Engineer: The target is small ribosomal subunit protein bS6, from an unclassified Candidatus Omnitrophota bacterium.

Target sequence: MNDYEGLFITKSDLKEEELKNVLKVITDVIAKNGGSVTKEENWGKRQLAYPIKKAKEAYYHKIDFTAPTDSITKMEGAYRLNADILRTMITRK

Starting nanobody, numbered sequentially along the chain: QVQLVESGGGLVQPGGRLRLSCAASGFSSRIFLTQWYRQSPGTERELVAAIWFIGGVTDYGDSVKGRFTISRDNAKTTVYLEMNSLKPEDTATYYCSASDRDGEYWGRGTQVTVSS

Predicted complex (target, then binder):
Amino acid sequence: MNDYEGLFITKSDLKEEELKNVLKVITDVIAKNGGSVTKEENWGKRQLAYPIKKAKEAYYHKIDFTAPTDSITKMEGAYRLNADILRTMITRK
Amino acid sequence: QVQLVESGGGLVQPGGRLRLSCAASGFSSRIFLTQWYRQSPGTERELVAAIWFIGGVTDYGDSVKGRFTISRDNAKTTVYLEMNSLKPEDTATYYCSASDRDGEYWGRGTQVTVSS
């Protein structure tokens, strides 16, 4: 088990219910892979200086968690398949 | 107070190289993203390079890929842009931008001129 931090960049045109659902997907993927969320921070909507998948704005979510080392690649693969998640960046603390 | 100070600009001949620096101070939380932009008169700002402190991911604009390299020092207080094989088209004011939890901040810019 190692400590990780993740920055999740999601579509800006999500309604509140859709945003809650995307955040639940993010945390469910962590739990499914043997991890546990330790902190969640909503960094809000920010303008992107360059488009990511044609988006010029996005929501930024910082999520700290613990997980087995061999689980990170599986999590990244799952997030890549979600159309509401524009980018995922995970690094070991 | 937050400050970003760019340095290293100047006049250089085509094919030359320069190293730009962006020194950050006064941030109350960790910087997660530093970017270099450039702008010539009459044009929109263009992304040159970005470095994400989470994940160590770098991004480059298509026009500079393979020629420019963004990096940071171990203390994470200074970000560099190594510019190789410079062309007249690279002439611009280069701006540093840094983002933390609270917002996005900009430097005042440094001029790079590529001319024979």

Analyst: Every structure and outcome here is a computed prediction, with no laboratory measurement behind it.

Engineer: The first trial is S99E in CDR3, where the serine only grazes target R46. With the starting design as the template, which is predicted to bind more strongly?

Analyst: The variant appears stronger and becomes the template. E99 lies against target R46 and forms a salt bridge with it, so the longer, negatively charged side chain probably supplies the gain. Binder A50 and W52 also pick up contact with target Y50, and W52 reaches target I52.

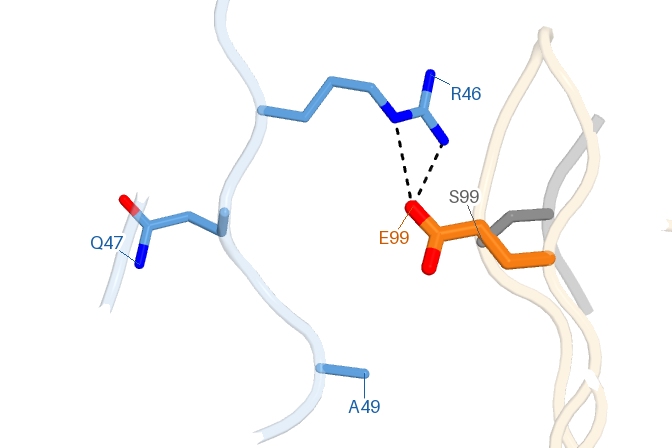
S99E beside target R46, Q47 and A49, with the old side chain gray, the new one orange and target residues blue. Here and below, any dashes link polar atoms that lie close in one sampled model; the discussion ignores those that don't recur across predictions.

Engineer: F32 in CDR1 rests against target W43, R46 and Y60. Is it correct to say that F32I outperforms the template?

Analyst: No, predicted binding is on par, so F32 stays. Isoleucine keeps target W43 and Y60 but loses R46. Binder V57 gains target R87, while binder W52 loses target I52. In this background, a smaller hydrophobic side chain seems sufficient.

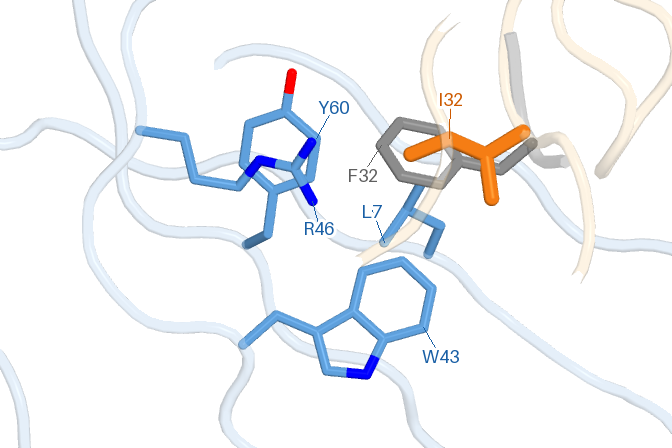
F32I with target L7, W43, R46 and Y60.

Engineer: S28 in CDR1 has no stable contact with the target. Would S28A be a gain or a loss?

Analyst: A predicted gain, and it joins S99E in the template. Alanine makes no stable contact either. Binder V57 gains target R87, while binder R30 loses its salt bridge to target E5, and binder F32 and W52 lose target R46 and I52, respectively. These contacts don't explain the improvement, though an effect on loop shape is possible.

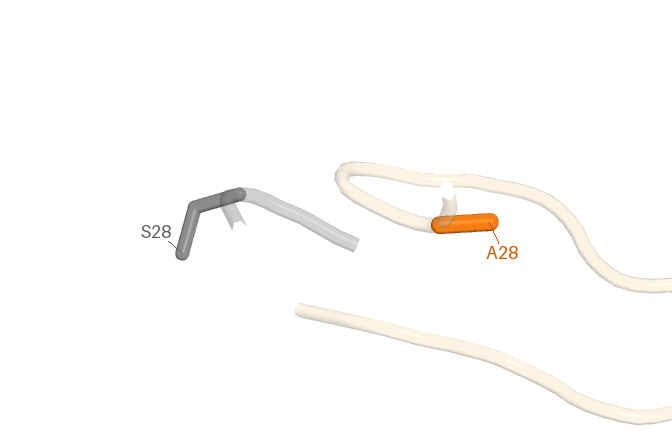
S28A, with the old binder overlaid on the new pose and no target residue near enough to draw.

Engineer: With A28 in place, binder F32 touches target W43 and Y60. How does F32I rank against this template?

Analyst: The template is predicted to bind more strongly and keeps F32. Isoleucine touches the same two residues and binder R30 regains its bridge to target E5, but binder Q35 loses target Y50. A substitution that is neutral in one background can be costly in another, perhaps because the loop sits differently.

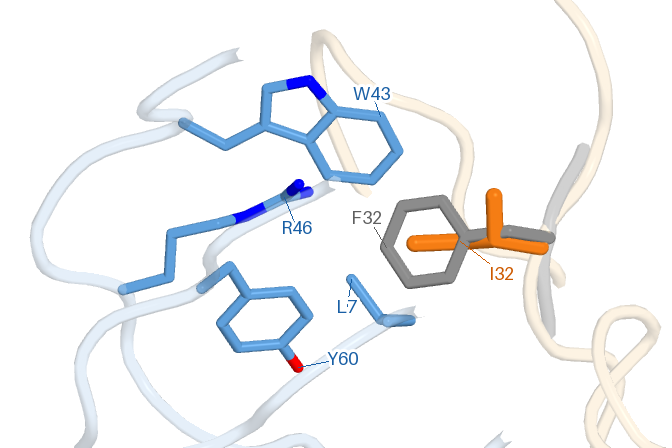
F32I in the A28 background, with target L7, W43, R46 and Y60.

Engineer: E104 in CDR3 makes no lasting target contact. Does E104L outperform the template?

Analyst: Yes, it is predicted to, and the template now carries S28A/S99E/E104L. The leucine only brushes target A49, which is little to account for the gain. Removing a negative charge or adding hydrophobic surface at the rim might help, but this trial can't separate the two.

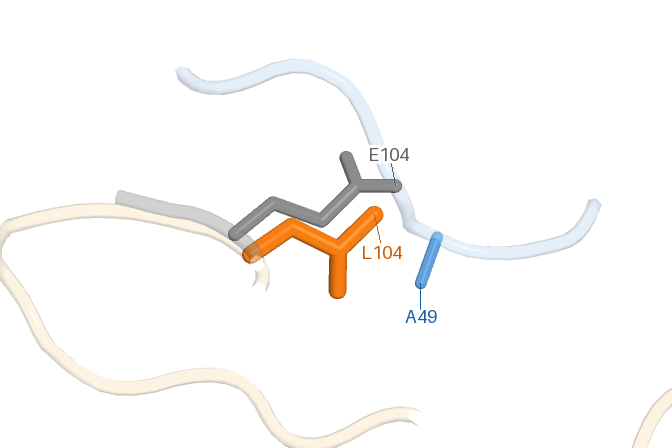
E104L near target A49.

Engineer: L33 in CDR1 sits against target Y50. Would L33M help or hurt binding?

Analyst: Neither, in the prediction, so L33 remains. Methionine meets the same tyrosine. It is flexible, hydrophobic and close to leucine in volume, so it probably fills the space in much the same way.

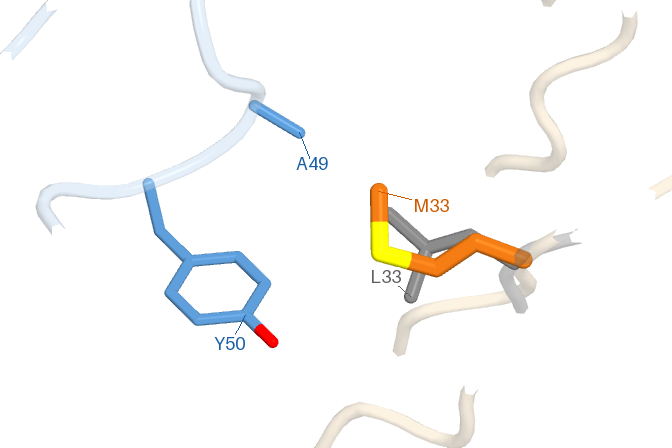
L33M with target A49 and Y50.

Engineer: Binder A50, in CDR2, also touches target Y50. Which should bind more strongly, A50M or the template?

Analyst: The template, by a wide predicted margin. Methionine still contacts target Y50, but binder L33 and Q35 lose that ring, and binder W52 loses its hydrogen bond to it. Binder F32 regains target R46. The added bulk likely disrupts the group of residues fitted around the tyrosine.

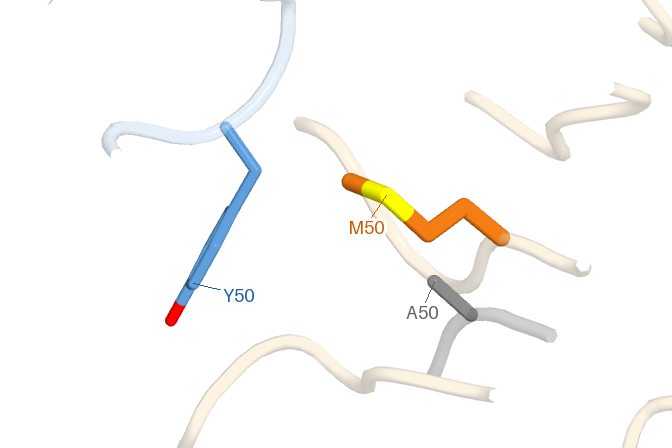
A50M beside target Y50.

Engineer: F32S replaces the binder ring that lies against target W43 and Y60. Is it fair to say the variant beats the template?

Analyst: No, it is predicted to do far worse. Serine keeps target W43 but loses Y60, although binder R30 again pairs with target E5. A small polar side chain probably covers too little of this aromatic patch.

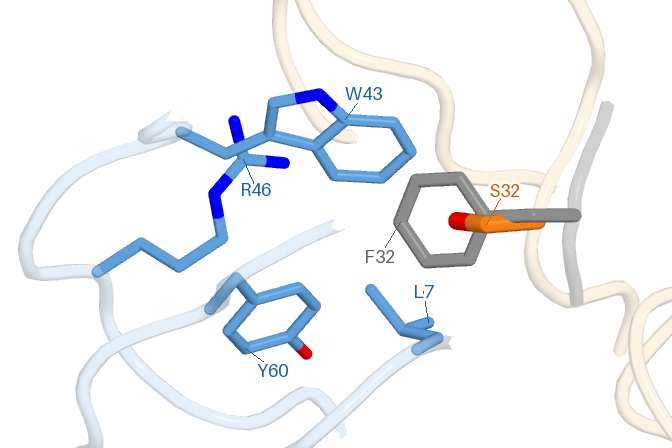
F32S with target L7, W43, R46 and Y60.

Engineer: G55 in CDR2 lightly skims target M89, I90 and T91. Is G55H a gain or a loss?

Analyst: A large predicted loss. Histidine contacts and hydrogen-bonds to target E76. Binder W52 trades target L7 and Y60 for R87, binder F32 picks up target L7, and binder Q35 loses target Y50. There may be no room for a bulky side chain here, so that the binder shifts at the expense of its central packing.

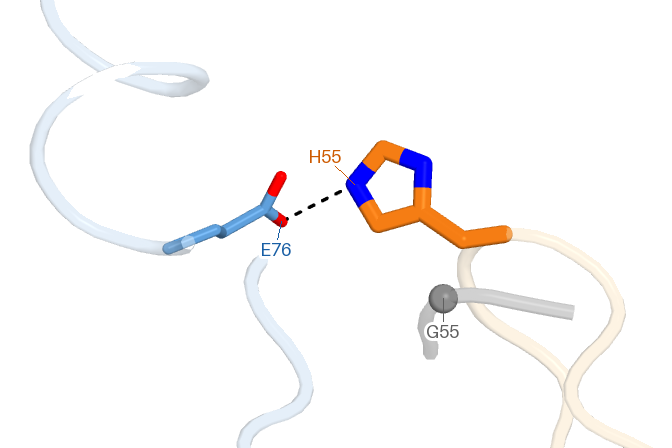
G55H with target E76, the old binder overlaid on the new pose.

Engineer: R101 in CDR3 forms a salt bridge with target E41, lies against W43 and has a backbone hydrogen bond to R46. Where does R101I rank against the template?

Analyst: They look equivalent in the prediction, and R101 stays. Isoleucine gives up the salt bridge but keeps the other two interactions. That suggests the charge pair adds little, while a nonpolar side chain can stand in for arginine against the tryptophan.

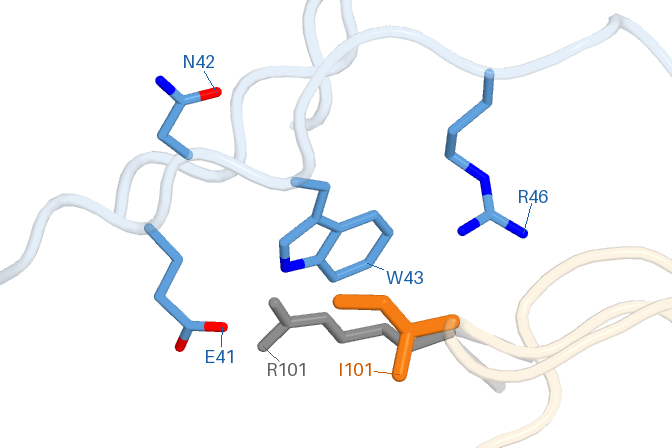
R101I with target E41, N42, W43 and R46.

Engineer: L33Y changes the binder leucine that touches target Y50. Does it outperform the template?

Analyst: No, its modelled binding is much weaker. The new tyrosine touches target A49 and Y50, and binder F32 gains target L7. However, binder Q35 loses target Y50, and framework Y37 loses its hydrogen bond to the backbone of target A49. Since methionine is tolerated, the broad, rigid ring probably crowds its neighbors.

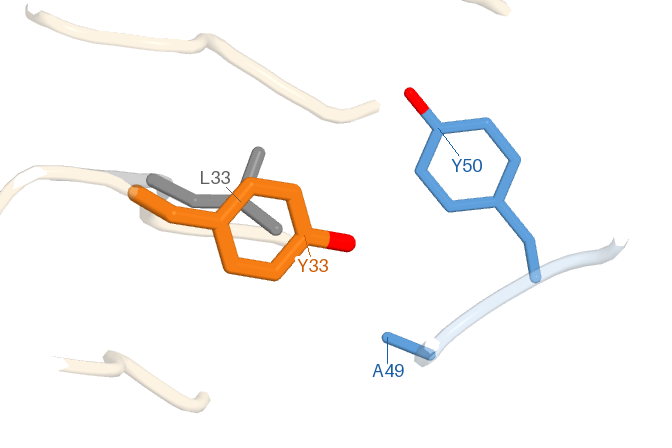
L33Y with target A49 and Y50.

Engineer: I54 in CDR2 nestles among target E5, G6, L7, K62 and M89. Would I54R be a gain or a loss?

Analyst: A heavy loss is predicted. Arginine leaves all five and lies against target T91. Binder W52 also loses target L7 and Y60, while binder F32 gains that L7. This patch of target strands seems to suit a compact hydrophobic group, with a long charged one unable to take its place.

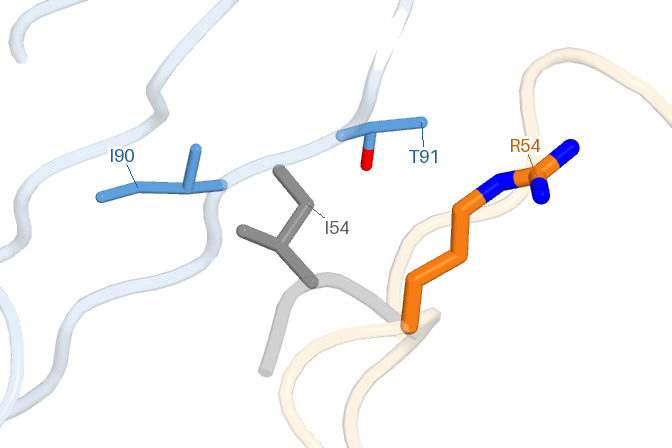
I54R with target I90 and T91, the old binder overlaid on the new pose.

Engineer: F32L puts leucine where the binder's phenylalanine meets target W43 and Y60. Which ranks higher, variant or template?

Analyst: The template is expected to bind more strongly. Leucine holds only target W43. Binder R30 bridges to target E5 but also comes near the like charge of target K62. Alongside the isoleucine and serine results, this suggests that phenylalanine fits the two aromatics best in this template, with aliphatic side chains a partial substitute.

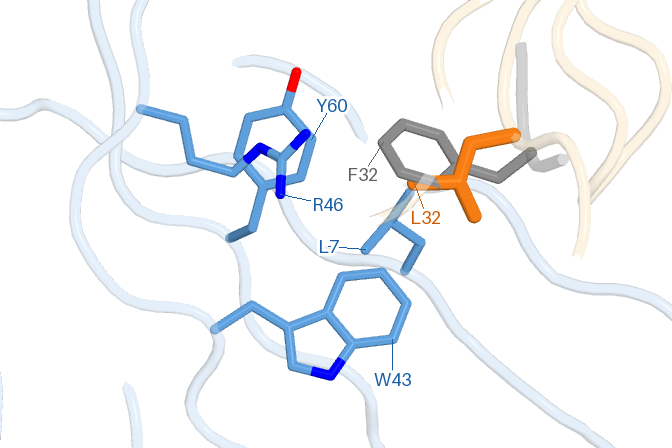
F32L with target L7, W43, R46 and Y60.

Engineer: A50P replaces the binder alanine next to target Y50. Is it correct that this improves on the template?

Analyst: No, predicted binding falls sharply. Proline retains the contact, but binder Q35 loses target Y50, while binder R30 regains its bridge to target E5. Proline restricts the backbone and lacks an amide hydrogen, so it may distort the surface that cradles the tyrosine.

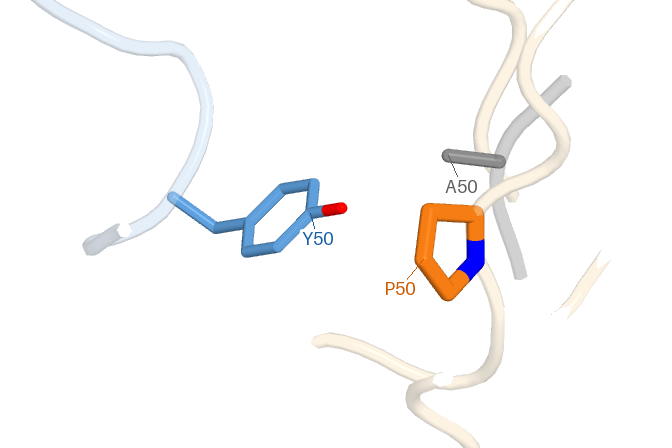
A50P beside target Y50.

Engineer: V57 in CDR2 leans on target R87 and M89. Would V57P strengthen or weaken binding?

Analyst: It is predicted to weaken it. Proline keeps target M89 but no longer touches R87. Its ring may be the wrong shape to span both side chains as the branched valine does.

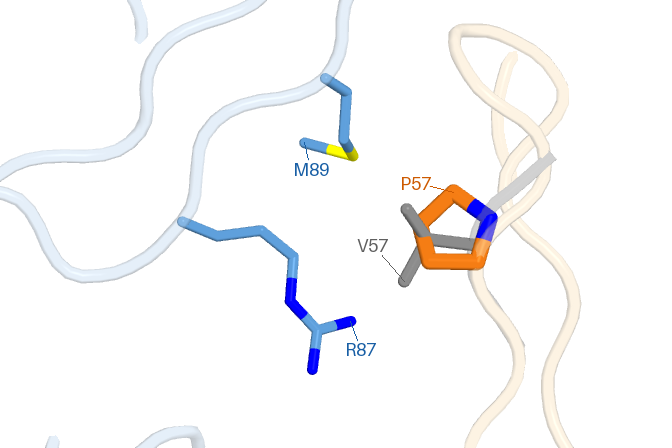
V57P with target R87 and M89.

Engineer: V57E changes that same valine against target R87 and M89. How does it compare with the template?

Analyst: The template appears far stronger in the prediction. Glutamate forms a salt bridge with target R87 but gives up the packing against both residues. Proline keeps target M89 and suffers less, so nonpolar contact here seems to be worth more than a charge pair.

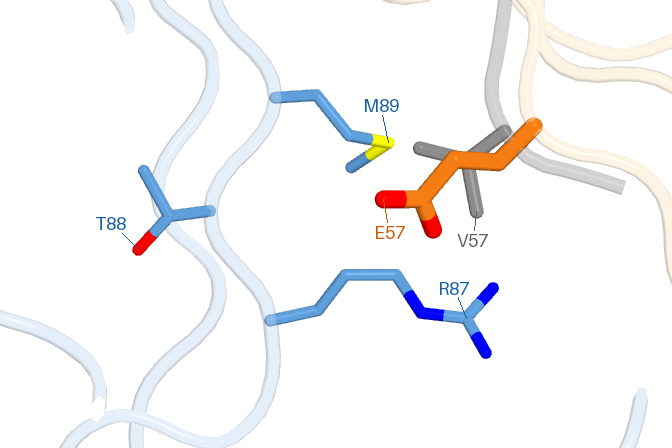
V57E with target R87, T88 and M89.

Engineer: Binder E99 forms a salt bridge with target R46. Does E99K do better than the template?

Analyst: No, it is predicted to fall far behind. Lysine loses the bridge and only grazes target Q47 and Y60. Binder D100 loses its backbone hydrogen bond to target R46, and binder R101 now sits near that arginine's like charge. With glutamate ahead of both serine and lysine, a negative charge is the likely preference.

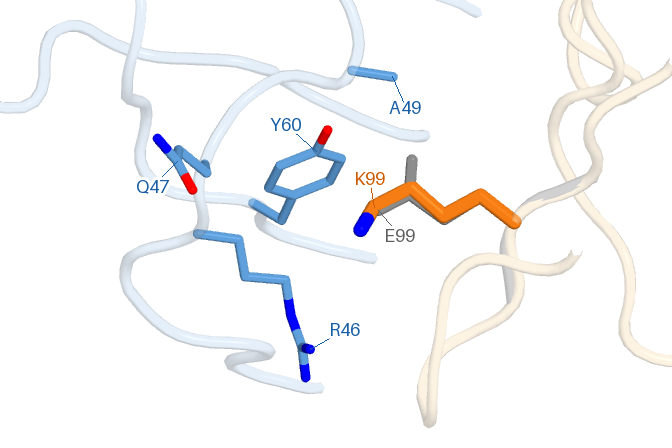
E99K with target R46, Q47, A49 and Y60.

Engineer: Which design comes out best overall?

Analyst: The one carrying S28A/S99E/E104L. It is predicted to bind far better than the starting nanobody, and its interface is modelled with confidence.

Final sequence: QVQLVESGGGLVQPGGRLRLSCAASGFASRIFLTQWYRQSPGTERELVAAIWFIGGVTDYGDSVKGRFTISRDNAKTTVYLEMNSLKPEDTATYYCSAEDRDGLYWGRGTQVTVSS

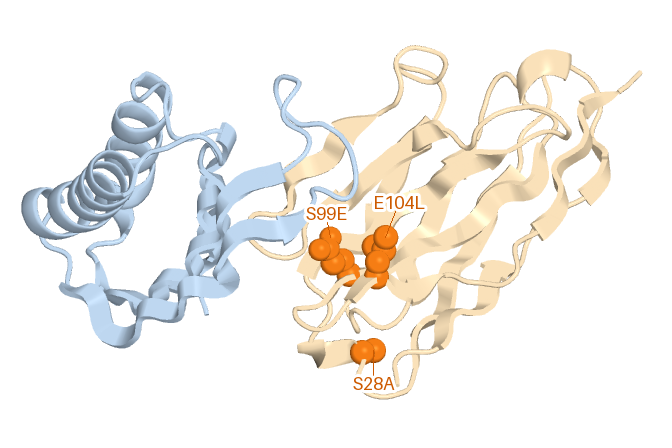
The whole final complex, with the target pale blue, the binder pale orange and side chains that differ from the start as orange spheres.

Engineer: What does this target want from a binder?

Analyst: The predictions favor hydrophobic packing across its strands. Binder W52 spans target L7, I9, Y50, I52, Y60 and M89, though no trial replaces it. Around it, the binder does best with compact nonpolar I54 and V57, glycine at 55, and aromatic F32 against target W43 and Y60.

They also favor a close fit around target Y50, formed by binder L33, Q35, L47, A50, W52 and D59. Alanine suits binder position 50, and leucine or methionine suits 33. Target R46 is best met by an acidic side chain at binder 99, together with backbone hydrogen bonds from 100 and 101. Either arginine or isoleucine serves at 101. Binder A28 and L104 are favored too, for reasons the contacts leave unclear.

The changes to avoid in the binder are bulk or proline at 50, tyrosine at 33, histidine at 55, arginine at 54, proline or glutamate at 57, smaller side chains at 32 and positive charge at 99. In these predictions, a new salt bridge or hydrogen bond does not make up for disturbed packing.